Engineer: The target is anaerobic ribonucleoside-triphosphate reductase-activating protein: MNYDRIYPCDFVNGPGCRVVLFVTGCLHKCEGCYNRSTWNARNGQLFTMNTVKELASHLSKSYIQGLTLTGGDPLYPQNREEISNLVSWVKARFPEKDIWLWTGYKFEDIKQLEMLKYVDVIIDGKYEKNLPTKKLWRGSDNQRLWSNTDGVWKHD

The starting nanobody, numbered sequentially along its chain, is: EVQLVESGGGLVQPGGSLRLSCAASGFTFSKALMSWVRQAPGKGLEWIGEIYLAGYIFYNPSLKSLVTISRDNSKNTLYLQMNSLRAEDTATYYCTAVVVRPDRPKQRLIYWGQGTTVTVSS

Predicted complex (target, then binder):
């Protein structure tokens, strides 16, 4: 898996102060996408154990609420194994920290992925520039915010 | 039934080395977050380090140069290699396992071994 960048303390990609991982790889290619540089899975840097150590260092800070996974698509097929390992490890090591994930897939098409049981919030759906929205954390009005409470998923 | 059994403790001279083992059963060892923790006489618990999956290995920064954590999934065994031992390393050493159930990821199951005692003395 490759990634574009890490923000060690971010306030715009979910609630509170967050560590944000921008992965590369996306098949959606949405018109007007803010993250076009991340569409090619070969772009960016290789995700390694040193990357995990960097994330651990940031996540250990008491002022960090959680981890945000975004960029291209964290659920791009080539990303899924490493994202699965990462989210399960974060829950084991930092049980108090939440995990937020943006994906262009619809929840109904991905809900069977076992890794999602470790994720607290999913923003699903392709970005559609012609559907403006006033809803927080969504780029377009077609996107839904899914919340996980003890394995039960509900959207707004 | 979950079991964690530490072994390899005992008396060792200052400057010596020791390898502790933790034999695990009753859970999927390869998917557990495994840790070493120690408690010196009359002191609180001190985290040594942890290992998760194939290579997520983290150490207490104050102990990083003195210890190595490894695992053998084929033997369900966690290891702690300690080098250049000093009298202050005298403690009971505990193996721990954290198991996260996929259906309840905020509710961890934490298991402890009985501990093995290491005494560093001339």
């Amino acid at each position: 898996m490759n990634y574009d960048r890490i923000y060690p303390c971010d306030f715009v990609n979910g609630p509170g102060c967050r560590v944000v991982l921008f992965v590369t790889g996306c098949l959606h290619k949405c018109e007007g996408c803010y993250n076009r540089s991340t569409w090619n899975a070969r772009n960016g840097q290789l995700f390694t154990m040193n990357t995990v150590k960097e994330l651990a260092s940031h996540l250990s800070k008491s002022y960090i609420q959680g981890l945000t996974l975004t960029g291209g698509d964290p659920l791009y097929p080539q990303n899924r194994e490493e994202i699965s390992n990462l989210v399960s490890w974060v829950k084991a090591r930092f049980p108090e920290k939440d995990i937020w994930l943006w994906t262009g897939y619809k929840f109904e098409d991905i809900k069977q992925l076992e890794m999602l049981k470790y994720v607290d919030v999913i923003i699903d759906g392709k970005y559609e520039k012609n559907l403006p929205t006033k809803k927080l954390w969504r780029g377009s009005d077609n996107q839904r915010l899914w919340s996980n409470t003890d394995g039960v998923w509900k959207h707004d | 039934e979950v079991q964690l059994v530490e072994s390899g403790g005992g008396l060792v001279q200052p400057g010596g080395s020791l390898r502790l083992s933790c034999a695990a059963s009753g859970f999927t060892f390869s998917k557990a977050l495994m840790s070493w923790v120690r408690q010196a006489p009359g002191k609180g618990l001190e985290w040594i380090g942890e290992i998760y999956l194939a290579g997520y290995i983290f150490y207490n920064p104050s102990l990083k140069s003195l210890v190595t954590i490894s695992r053998d999934n084929s033997k369900n065994t966690l290891y702690l290699q300690m080098n250049s031992l000093r009298a202050e390393d005298t403690a009971t050493y505990y193996c721990t396992a954290v198991v996260v159930r996929p259906d309840r990821p905020k509710q961890r199951l934490i298991y402890w071994g009985q501990g093995t005692t290491v005494t560093v003395s001339s």

Analyst: All structures and binding outcomes here are computed predictions, not measurements.

Engineer: Does the binder edit K106L improve the fit with the target?

Analyst: No, predicted binding worsens, so the start remains the baseline. K106, in CDR3, forms a salt bridge with target D120. Leucine has no charge to sustain that pairing, which may be why the variant has no reliable pose.

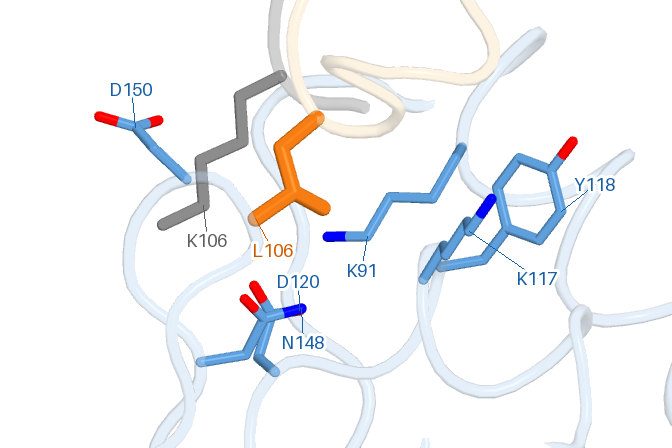
K106L near target K91, Y118 and D120, with the old side chain gray, the new one orange and target residues blue. In every panel, a dashed line is a polar contact in that particular model; the text counts only contacts that most of the models share.

Engineer: Real talk, is R108Y bad news for binding?

Analyst: Yes, predicted binding suffers, and the edit is dropped. R108, in CDR3, hydrogen-bonds to the backbone of target A92 and rests against P95. Tyrosine's placement is uncertain, but its rigid ring probably cannot reproduce arginine's flexible reach to that backbone.

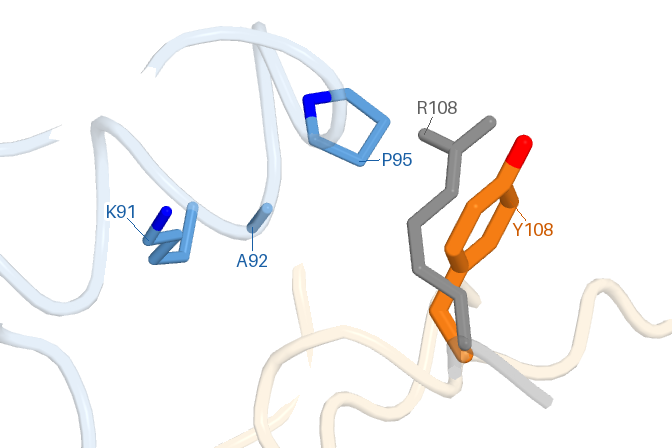
R108Y beside target K91, A92 and P95.

Engineer: Does P102T+K106L outperform the baseline?

Analyst: Yes, it is predicted to bind better and becomes the baseline. In CDR3, P102 only grazes target E114, K117 and Y118, whereas T102 settles against the latter two. L106 trades the D120 salt bridge for contact with target K91, and binder P105 now meets target D150. Since K106L alone loses, P102T makes the difference here, perhaps by freeing the loop from proline's constraint.

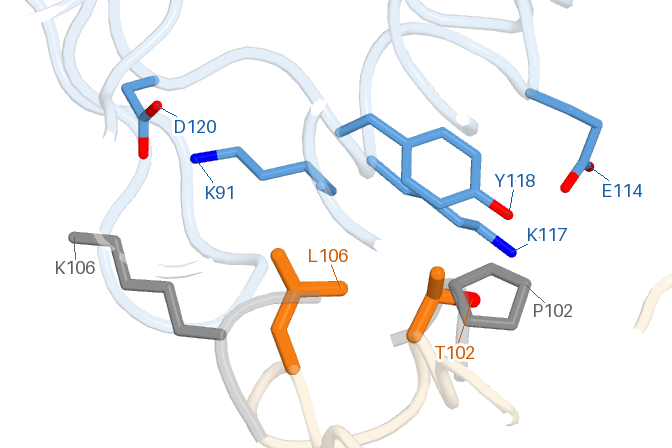
P102T+K106L among target K91, K117, Y118 and D120.

Engineer: Is binding impaired by Y56N+L106D?

Analyst: Yes, severely in the prediction, so neither edit stays. Y56, in CDR2, lies against target V52, N85, L86 and W89 and hydrogen-bonds to the L86 backbone, while L106 touches target K91. Small polar replacements probably sacrifice packing at both sites, though their effects cannot be separated.

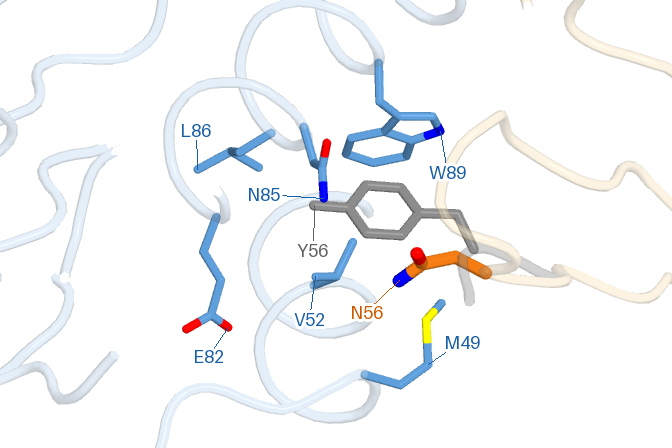
Y56N laid onto the baseline pose, near target V52, L86 and W89.

Engineer: Does Y52H+T102P make the interface more complementary?

Analyst: No, modelled binding worsens greatly, and the baseline holds. Y52, in CDR2, hydrogen-bonds to target S88 and presses against S88 and W89. The shorter histidine may miss that bond, and restoring proline may undo the contacts with target K117 and Y118. No dependable pose emerges to check either idea.

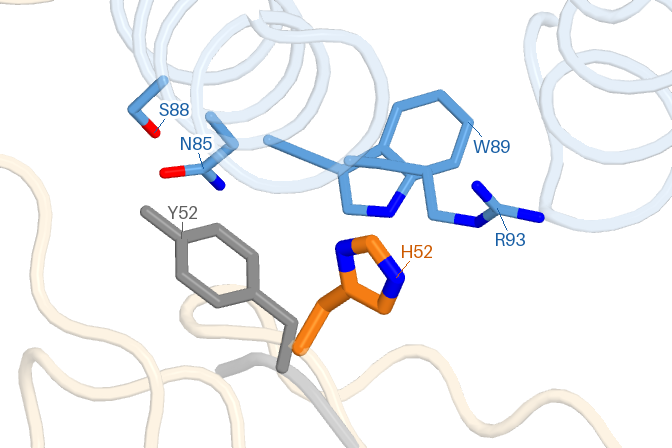
Y52H overlaid on the baseline pose, beside target S88 and W89.

Engineer: Is Y52S+P105H bad news?

Analyst: Yes, predicted binding suffers badly, and both edits are discarded. Serine keeps a hydroxyl but lacks the ring that carries it toward target S88 and covers W89. Histidine also replaces the proline touching target D150, so either edit could be responsible.

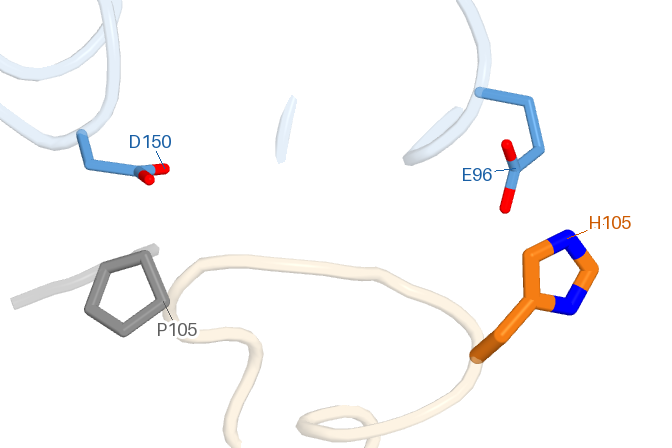
P105H placed on the baseline pose, near target E96 and D150.

Engineer: Does Y52F+F58N bind better than the baseline?

Analyst: No, it is predicted to underperform by a wide margin and is set aside. Y52F removes the hydroxyl that bonds to target S88. F58, also in CDR2, spans target M49, V52, K53, A56 and W89, a largely nonpolar patch that asparagine seems too small and polar to cover.

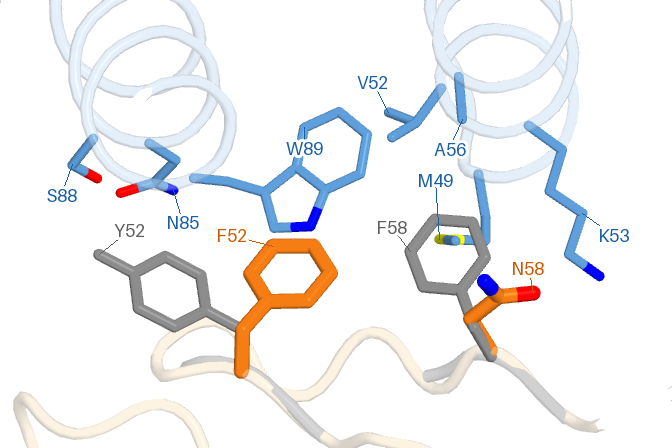
Y52F+F58N laid onto the baseline pose, with target M49, A56, S88 and W89.

Engineer: Is binding impaired by Y56Q alone?

Analyst: Yes, computed binding is heavily impaired, so Y56 stays. Glutamine can form hydrogen bonds, yet the variant finds no convincing pose. A flexible amide is probably a poor substitute for a broad ring against target V52, L86 and W89.

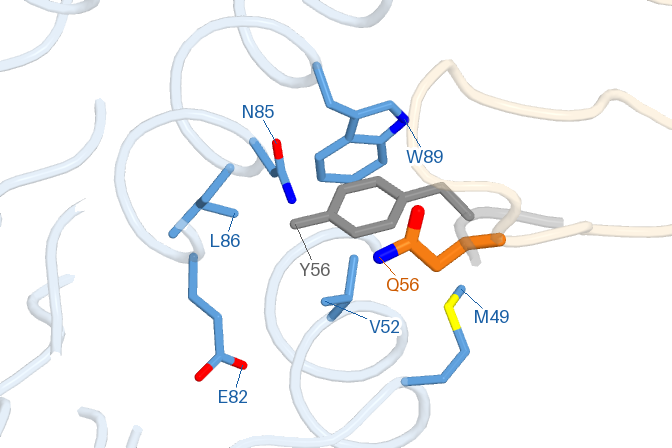
Y56Q overlaid on the baseline pose, near target V52, L86 and W89.

Engineer: Does Y56F improve complementarity?

Analyst: No, predicted binding falls sharply, and the baseline is unchanged. Phenylalanine keeps the ring and loses only the hydroxyl. That suggests the polar tip matters too, possibly through the bond to target L86's backbone, although the variant's own contacts are uncertain.

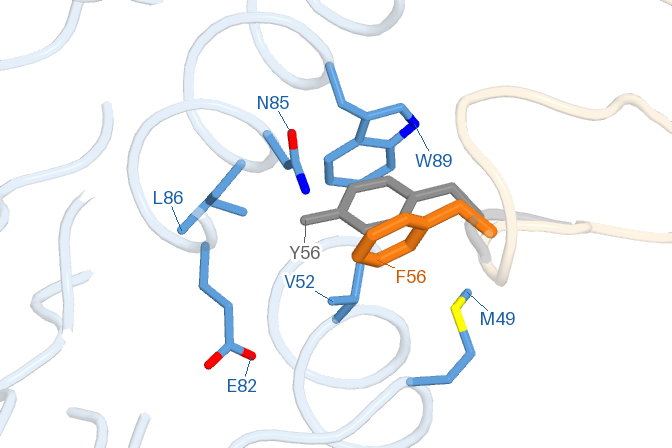
Y56F placed on the baseline pose, beside target N85, L86 and W89.

Engineer: Frankly, is P105R bad news for binding?

Analyst: No, good news: predicted binding rises greatly, making this the baseline. Both proline and arginine at this CDR3 position contact target D150. A positive charge may suit that acidic neighbour, or losing proline may relax the loop. No salt bridge appears, however, and the contacts alone do not explain so large a gain.

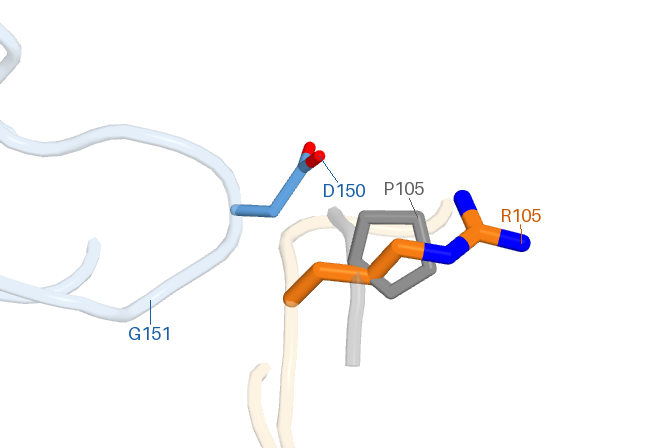
P105R beside target D150 and G151.

Engineer: Does Y52F+L106I outperform this baseline?

Analyst: No, its modelled binding is far weaker, and neither edit is kept. Position 52 again loses its hydroxyl for target S88. L106 now nestles against target K91 and Y118, where isoleucine's earlier branching might fit less well. Neither edit is isolated.

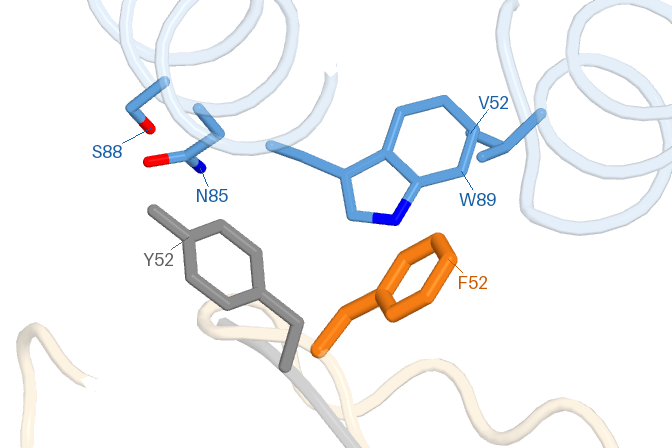
Y52F laid onto the baseline pose, near target S88 and W89.

Engineer: Does L53H+F58V impair binding?

Analyst: Yes, the predicted loss is large, so the baseline stands. L53, in CDR2, leans on target N85, and histidine changes both its shape and polarity. Valine remains hydrophobic but is probably too short to span target M49, K53, A56 and W89 as F58 does. Either change could contribute.

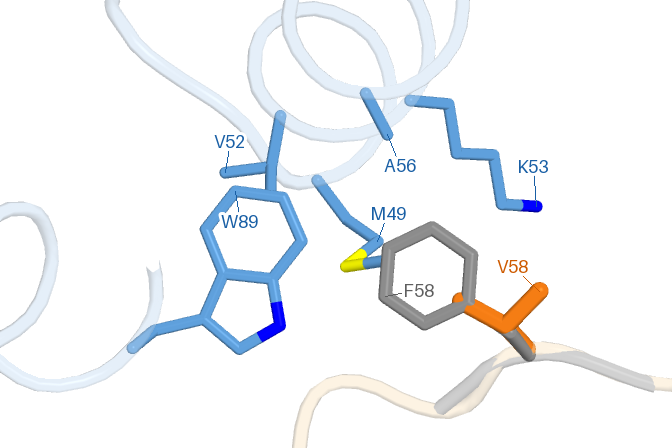
F58V overlaid on the baseline pose, facing target M49, K53, A56 and W89.

Engineer: Does G55P+Y56V give a better fit?

Analyst: No, binding is expected to be much worse, and the pair is dropped. G55 only brushes target M49, but proline could distort CDR2. In this baseline Y56 contacts target V52 and W89 without the L86 hydrogen bond, and valine would offer them much less surface.

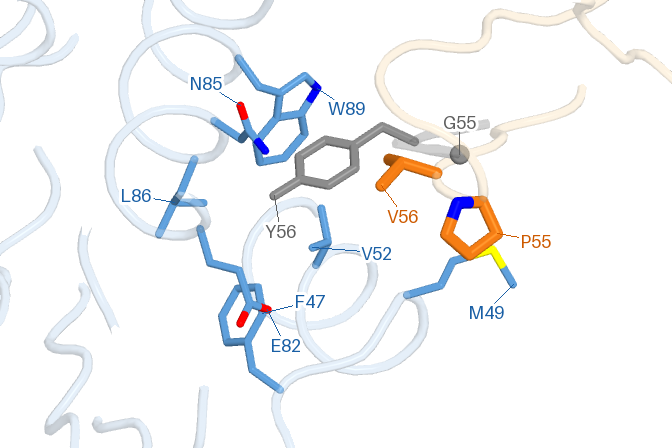
G55P+Y56V near target M49, V52 and W89.

Engineer: Is G55S+V98I bad news for binding?

Analyst: No, predicted binding rises, and both edits join the baseline. S55 skims target M49 as glycine does, and I98, in CDR3, keeps valine's contact with target A92. Isoleucine's extra carbon might fill space, or serine might steady CDR2, but the unchanged contacts leave the gain unexplained.

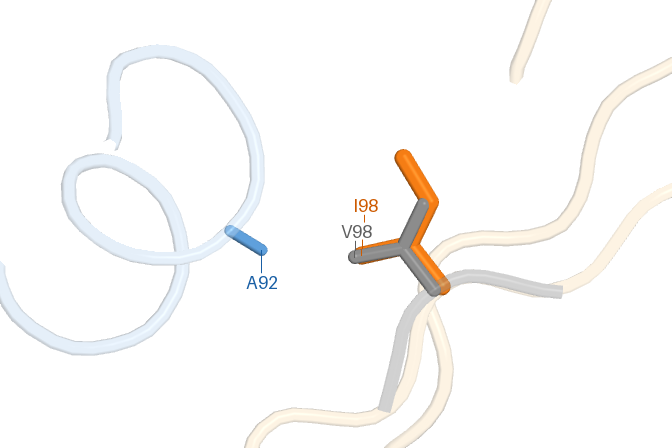
V98I beside target A92.

Engineer: Does Y52Q+R104K outperform the baseline?

Analyst: No, it falls far short in the prediction and is not kept. Glutamine removes the ring lying against target S88 and W89. R104, in CDR3, hardly reaches target D150 and G151, and lysine preserves its charge. Y52Q is thus the likelier cause, though the trial cannot establish that.

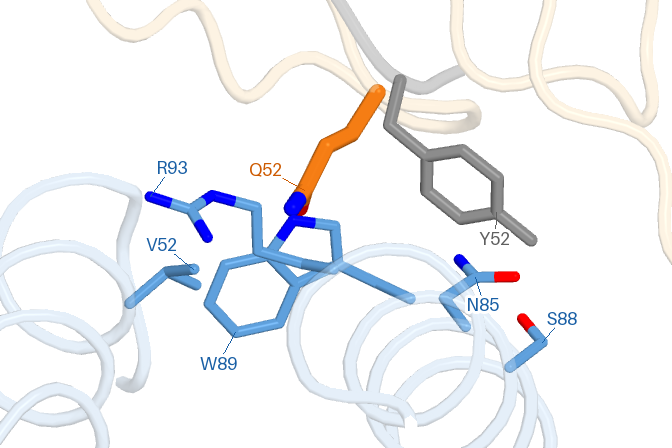
Y52Q placed on the baseline pose, near target S88 and W89.

Engineer: Which design is best overall?

Analyst: The one carrying G55S+V98I+P102T+P105R+K106L, with a confidently modelled interface and far better predicted binding than the start: EVQLVESGGGLVQPGGSLRLSCAASGFTFSKALMSWVRQAPGKGLEWIGEIYLASYIFYNPSLKSLVTISRDNSKNTLYLQMNSLRAEDTATYYCTAIVVRTDRRLQRLIYWGQGTTVTVSS

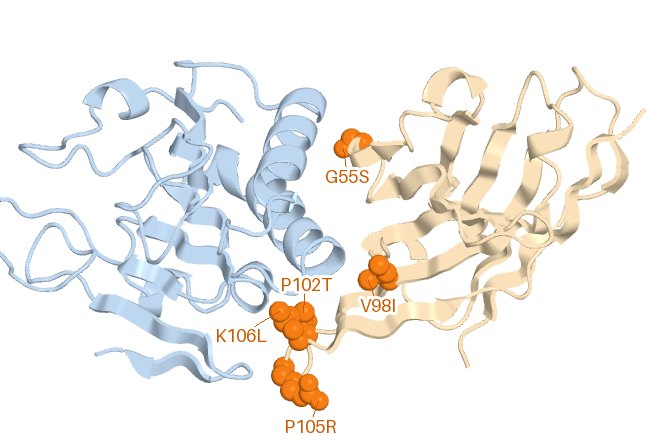
The final complex, with the target pale blue, the binder pale orange and side chains that differ from the start as orange spheres.

Engineer: What does this target want from a binder?

Analyst: The predictions favor three CDR2 aromatics on the helical surface around target W89: Y52 bonding to S88, Y56 against V52 and L86, and F58 across M49, K53 and A56. The evidence is clearest for tyrosine at 56, since 52 and 58 change only alongside other edits. Binder L33, I98 and V100 supply nonpolar contact around target A92, whose backbone bonds to binder R108, while binder E50 forms a salt bridge with target R93.

In CDR3, they favor threonine at 102 against target K117 and Y118, arginine at 105 beside target D150, and, in that setting, leucine at 106 against target K91 and Y118. They argue against shrinking the aromatics, removing the tyrosine hydroxyls, putting tyrosine at 108, or giving up the K106 salt bridge while 102 is still proline.